# Editing a minibinder against a TetR family regulator

Target, a Mycolicibacterium TetR family transcriptional regulator, possibly one domain of it: MGFFLAEWHRSAFTDPAITKFVALLESCSAAVATTEFSARLLLVLSVSADDAVYALFTAGSAQEVLRVCTRAGALPQRLTPDVDARILAGAMPYGSGSSASSN

Starting binder, 94 residues: SKKREEAIKKRKELQKELLELIEEMKEKFPELSDLLDHITEEKVKKMNIYGLKDVIGFLKIVAKEMSGDNPEEFLKLFGEEDIEMVKKVIDNLV

This is the structural model for those sequences.
């Protein structure tokens, strides 16, 4: 397991398309996890100054990340393995039962 | 204007780069011929600068994995269904 940073040109997206893309990445990441892949989307950064969209994943391999990205409908122009990501305390809501509300 | 002329030149440079990369990859990786044949010169000429950069960047990622120690593991995880999805994503850039 490691951290991977995927990158796209931001100009490939309109602002509504970025929102849809993030939702697709989350959905595809969940579907991959149920098929024995360990790729999980952690965050997405849209950085106007770089004209870039970045996505940080945990995954067992680059191939797992590429599969998620492709299924979400976008080919990353760069994929960086072995990223040293440091998640600050309280910034990670993973492990909470966040969708327990029935209404 | 000078910005428009530079963009036209850059786009043509990227088109040439992509077509050369495709031909090189067809020779090095015959396993990828189905995908690479899908990216025709006609389609490349219709892509904007950002589409060209995306496809070039993606193909370079694939070439790196195929040149590594375990190309068979890459192809196992990136099977026929994944290749068909890549083709669809590329067509959306056209």

The target site combines a helix (A62, Q63, L66, R67, T70, R71), the following loop (G73 to P76) and a strand (Q77 to L79), with H9, S11, A12 and F37 nearby. The binder meets it with helices 4, 5 and 6. All structures and effects on binding here are computed, not measured.

## G to L at position 57

Changing G to L at position 57, in binder helix 4, is expected to hurt. Glycine only grazes target P76 and Q77, while leucine rests against both and R78. However, binder I61 loses R78 and I90 loses L75, suggesting that the added bulk displaces existing packing.

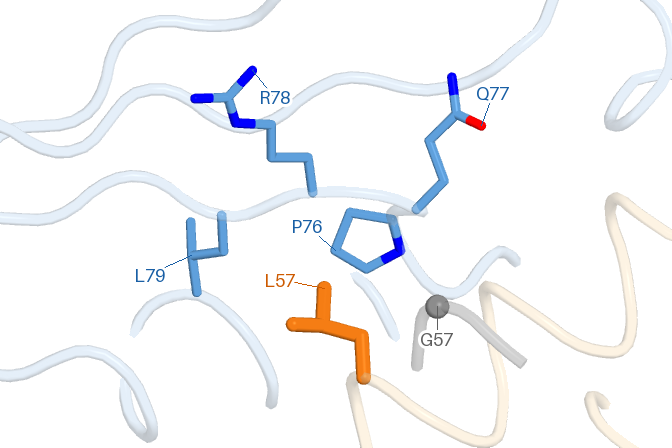
G to L at position 57 near target P76, Q77, R78 and L79, with the old side chain gray, the new one orange and target residues blue. Only one of the repeated predictions is pictured each time, with dashes for its possible hydrogen bonds; the discussion ignores those that don't recur across predictions.

## F to L at position 58, V to Y at position 89

With F to L at position 58 and V to Y at position 89, the modelled interface deteriorates sharply. Both original residues touch target L75, from helices 4 and 6 respectively. The variant cannot be placed reliably, so its contacts are unknown and neither edit can be singled out.

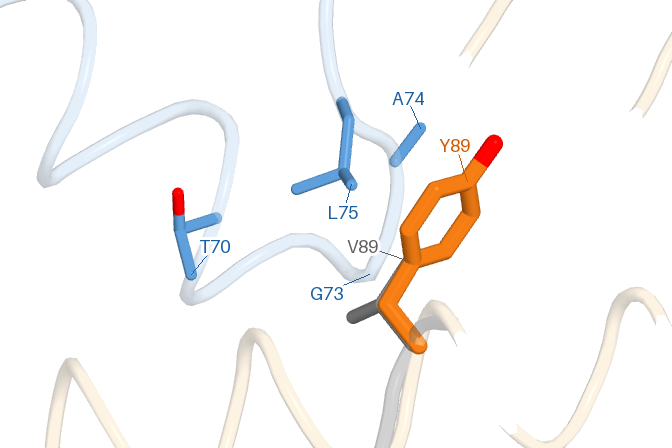
V to Y at position 89, overlaid on the earlier pose, beside target T70, G73, A74 and L75.

## E to D at position 65, D to Q at position 82

Pairing E to D at position 65 with D to Q at position 82 is far inferior by the score. Binder E65 hydrogen-bonds to target Q63, and D82 forms salt bridges with R67 and R71. No dependable binding geometry emerges afterward; shortening one acid, neutralizing the other, or both could be responsible.

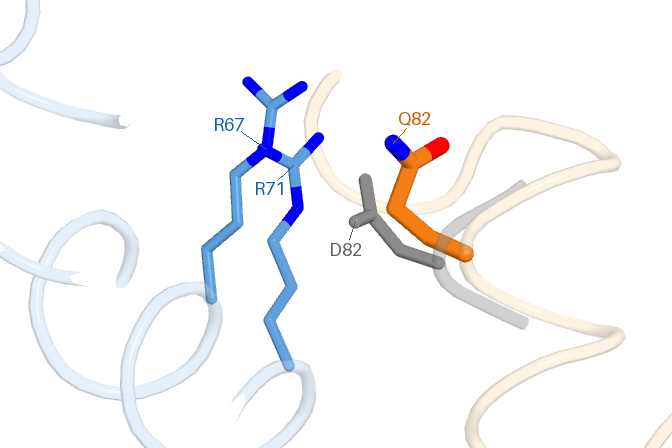
D to Q at position 82, overlaid on the earlier pose, beside target R67 and R71.

## I to F at position 61

The edit I to F at position 61 is expected to hurt. From helix 4, isoleucine nestles among target L66, P76, R78 and L79. Phenylalanine keeps only L79, so a flat ring probably fits this spot poorly.

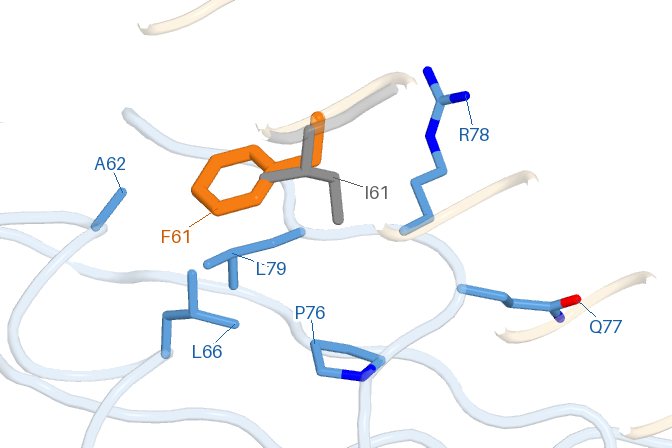
I to F at position 61 among target L66, P76, R78 and L79.

## I to V at position 61, V to L at position 86

Combining I to V at position 61 with V to L at position 86 is inferior by the score. The shorter V61 loses target P76. In helix 6, L86 keeps T70 but loses L75, which binder I90 also leaves. Either edit may loosen the hold on the loop.

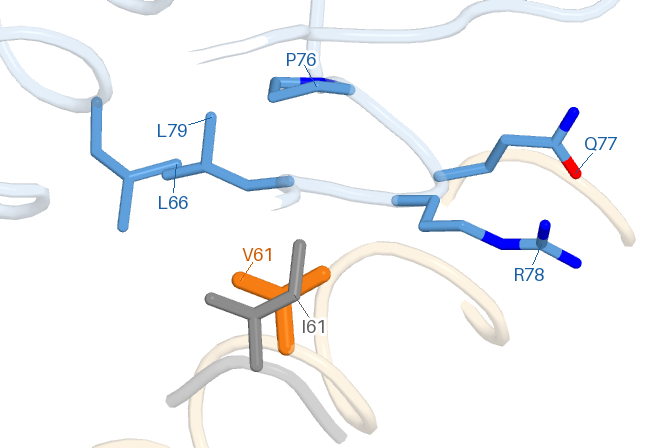
I to V at position 61 near target L66, P76, R78 and L79.

## L to V at position 77, V to A at position 89

The score is essentially unchanged by L to V at position 77 with V to A at position 89. In helix 5, V77 retains target F37 and Q63 and adds R67, while A89 keeps L75 but drops G73. Smaller side chains seem tolerable here, at least together.

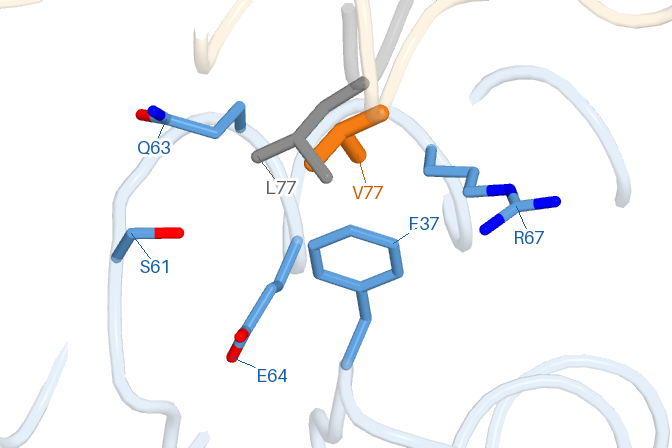
L to V at position 77 near target F37, Q63 and R67.

## V to I at position 86

Changing V to I at position 86 is expected to make little difference. Both branched side chains touch target T70 and L75, and the extra carbon finds no new partner.

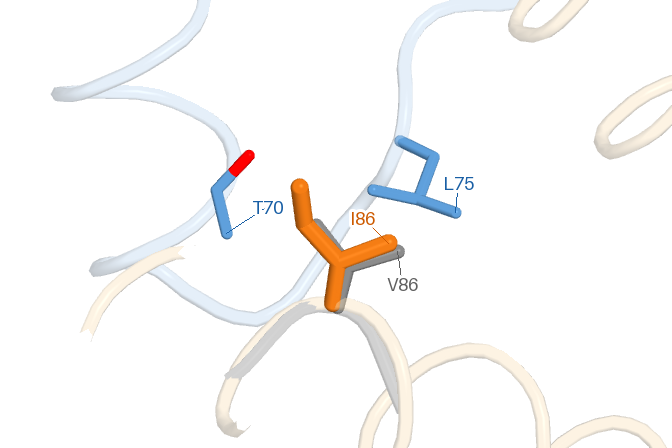
V to I at position 86 against target T70 and L75.

## F to A at position 58

With F to A at position 58, the modelled interface deteriorates greatly. Alanine still touches target L75, so the contacts alone do not explain this. The ring may bury more surface or support the binder's own helices.

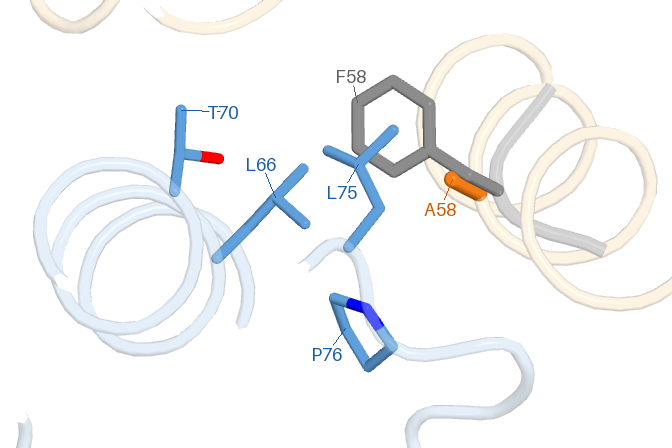
F to A at position 58 near target L66, T70, L75 and P76.

## D to Q at position 54, L to F at position 77

With D to Q at position 54 and L to F at position 77, the modelled interface improves. D54, in helix 4, only brushes the target, whereas the longer, neutral glutamine lies against L75. F77 keeps target F37 and Q63 and adds E64 and R67. Binder E65 loses its hydrogen bond to Q63. Credit cannot be divided here, and both edits carry forward into the best design so far.

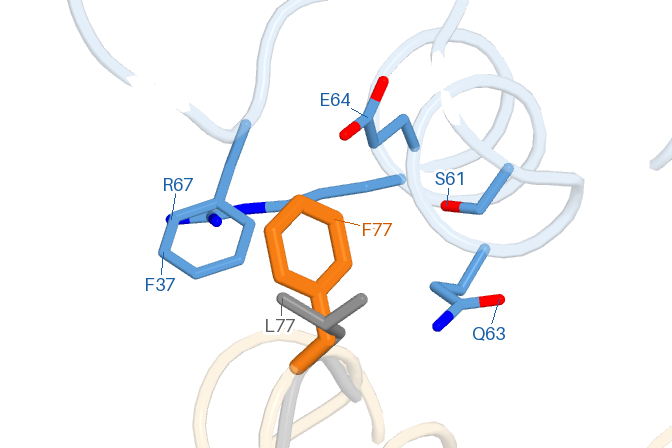
L to F at position 77 near target F37, Q63, E64 and R67.

## E to Y at position 65

The edit E to Y at position 65 is superior by the score and is kept. Both residues lie against target A62, so no new partner explains the gain. A ring plausibly covers this small nonpolar side chain better than a charged carboxylate does.

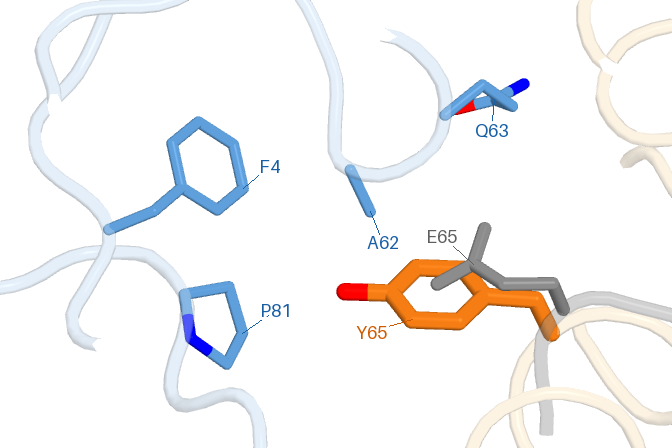
E to Y at position 65 near target F4, A62, Q63 and P81.

## V to I at positions 86 and 89

Making V to I at positions 86 and 89 leaves the score about level with the best design so far. Before and after, both positions touch target T70 and L75, and 89 also reaches G73 and A74. Valine appears sufficient, and stays.

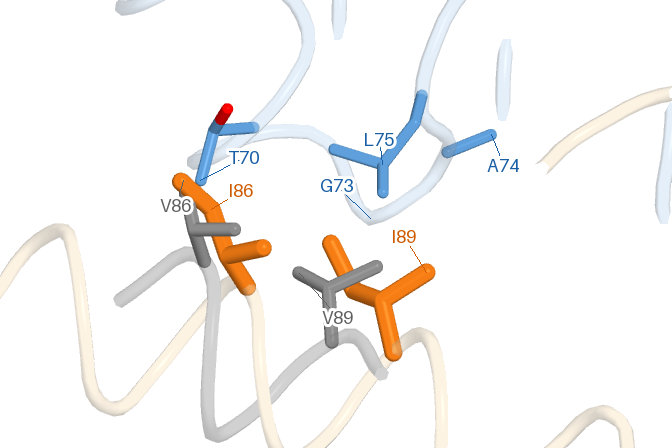
V to I at positions 86 and 89 beside target T70, G73, A74 and L75.

## Y to E at position 50, Q to R at position 54

Together, Y to E at position 50 and Q to R at position 54 are expected to hurt. In helix 4, Y50 covers target H9, S11 and A12, whereas glutamate offers only a hydrogen bond to S11. Q54 touches L75 and hydrogen-bonds to its backbone; arginine moves to Q77 instead. Either loss could matter.

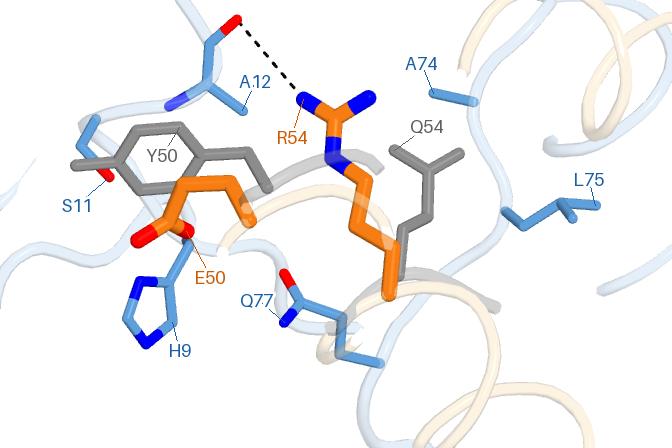
Y to E at position 50 and Q to R at position 54, with target H9, S11, A12, L75 and Q77.

## F to N at position 77

The edit F to N at position 77 is roughly neutral by the score and is not adopted. Asparagine loses target F37 but keeps Q63 and a backbone hydrogen bond to R67. The ring thus seems dispensable, hinting that Q54 mattered more in the earlier pair.

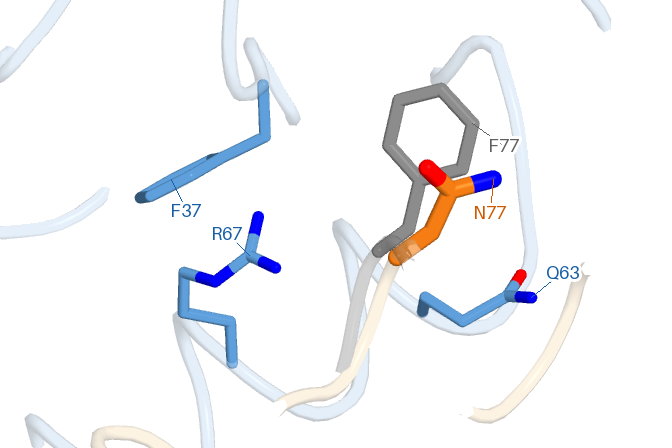
F to N at position 77 near target F37, Q63 and R67.

## Y to Q at position 65, E to I at position 73

The modelled interface deteriorates with Y to Q at position 65 and E to I at position 73. Q65 trades contact with target A62 for a hydrogen bond to Q63. In helix 5, E73 has a backbone hydrogen bond with Q63, while isoleucine makes no lasting contact. The result fits a preference for tyrosine at 65, though the edits are not separated.

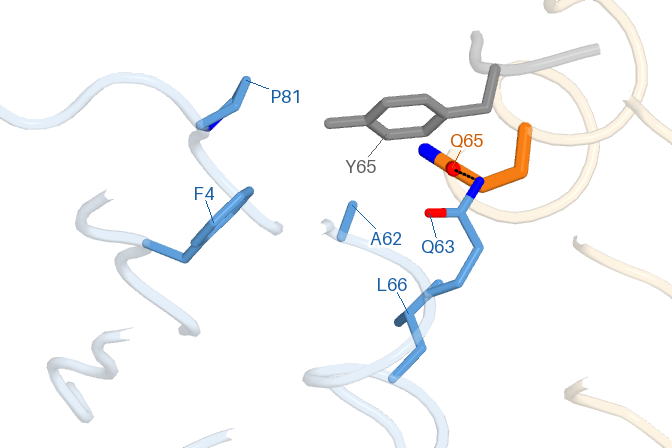
Y to Q at position 65 near target A62, Q63 and L66.

## I to V at position 61

Alone, I to V at position 61 is inferior to the best design so far by the score. Valine keeps target L66, R78 and L79 but again misses P76, suggesting that isoleucine's extra carbon supplies useful reach.

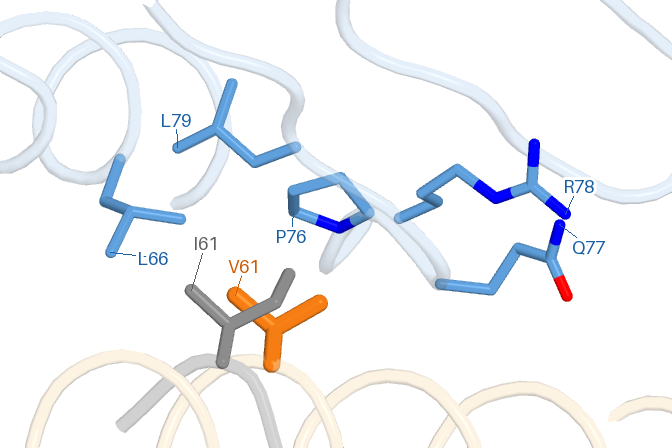
I to V at position 61 among target L66, P76, R78 and L79.

## F to Y at position 58

Changing F to Y at position 58 is expected to hurt. Phenylalanine now touches target L66 and L75, and tyrosine keeps only L75. Its polar hydroxyl is probably hard to accommodate beside these leucines.

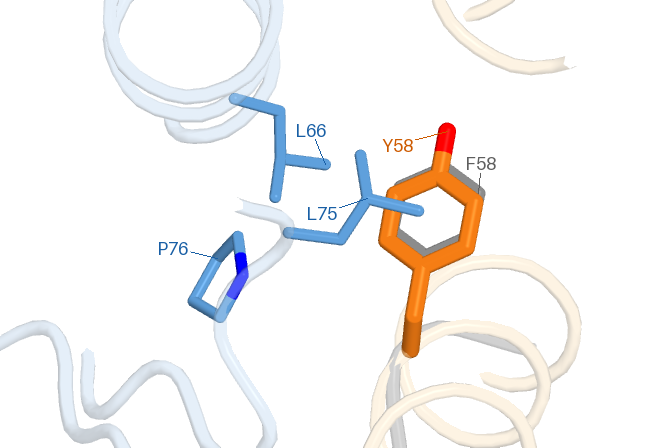
F to Y at position 58 near target L66, L75 and P76.

## I to Y at position 61, E to H at position 73

The variant with I to Y at position 61 and E to H at position 73 is far inferior by the score. Y61 keeps target L66 and gains A62 but abandons P76, R78 and L79. H73 merely skims Q63, without the backbone hydrogen bond. Position 61 again looks unsuited to a ring, though H73 may share the cost.

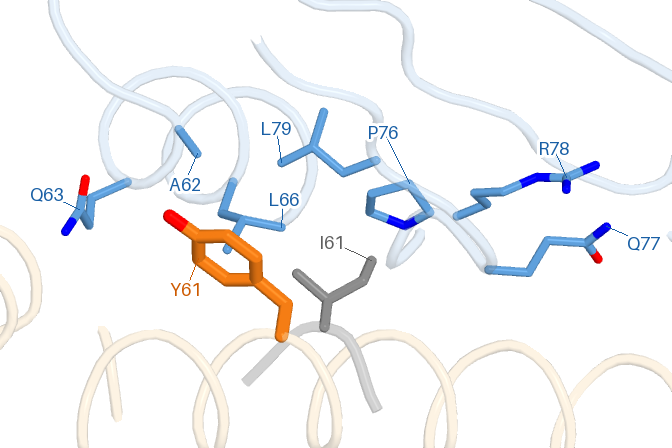
I to Y at position 61 near target A62, L66, P76, R78 and L79.

## The resulting design

The best design overall carries D to Q at position 54, E to Y at position 65 and L to F at position 77. It is far superior to the start by the score, and its interface is predicted with confidence.

Final sequence: SKKREEAIKKRKELQKELLELIEEMKEKFPELSDLLDHITEEKVKKMNIYGLKQVIGFLKIVAKYMSGDNPEEFLKFFGEEDIEMVKKVIDNLV

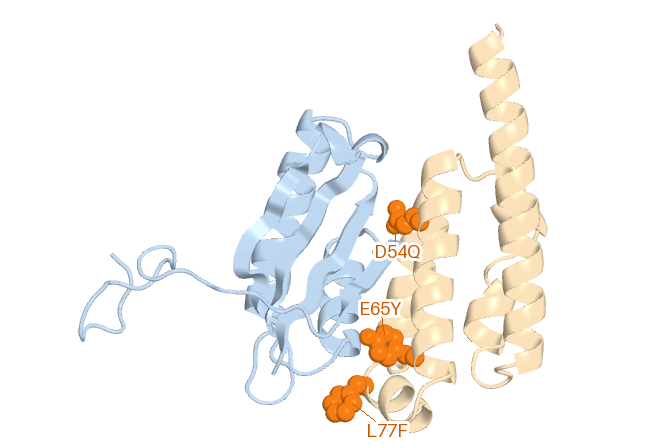
The final complex, with the target pale blue, the binder pale orange and side chains that differ from the start as orange spheres.

## What this target wants

The predictions favor closely fitted nonpolar side chains around target L66, L75 and P76. Binder F58 and I61 appear central, since every variant replacing either fares worse. They also favor Y65 over target A62 and, less certainly, Q54 at the L75 backbone.

Binder Y50 across target H9, S11 and A12, and an acidic D82 facing R67 and R71, look worth keeping, although neither is edited alone. Valine or isoleucine serves at binder positions 86 and 89, and position 77 tolerates varied side chains.

The predictions argue against leucine at binder position 57, shrinking F58 or adding a hydroxyl to it, and shortening I61 or making it aromatic.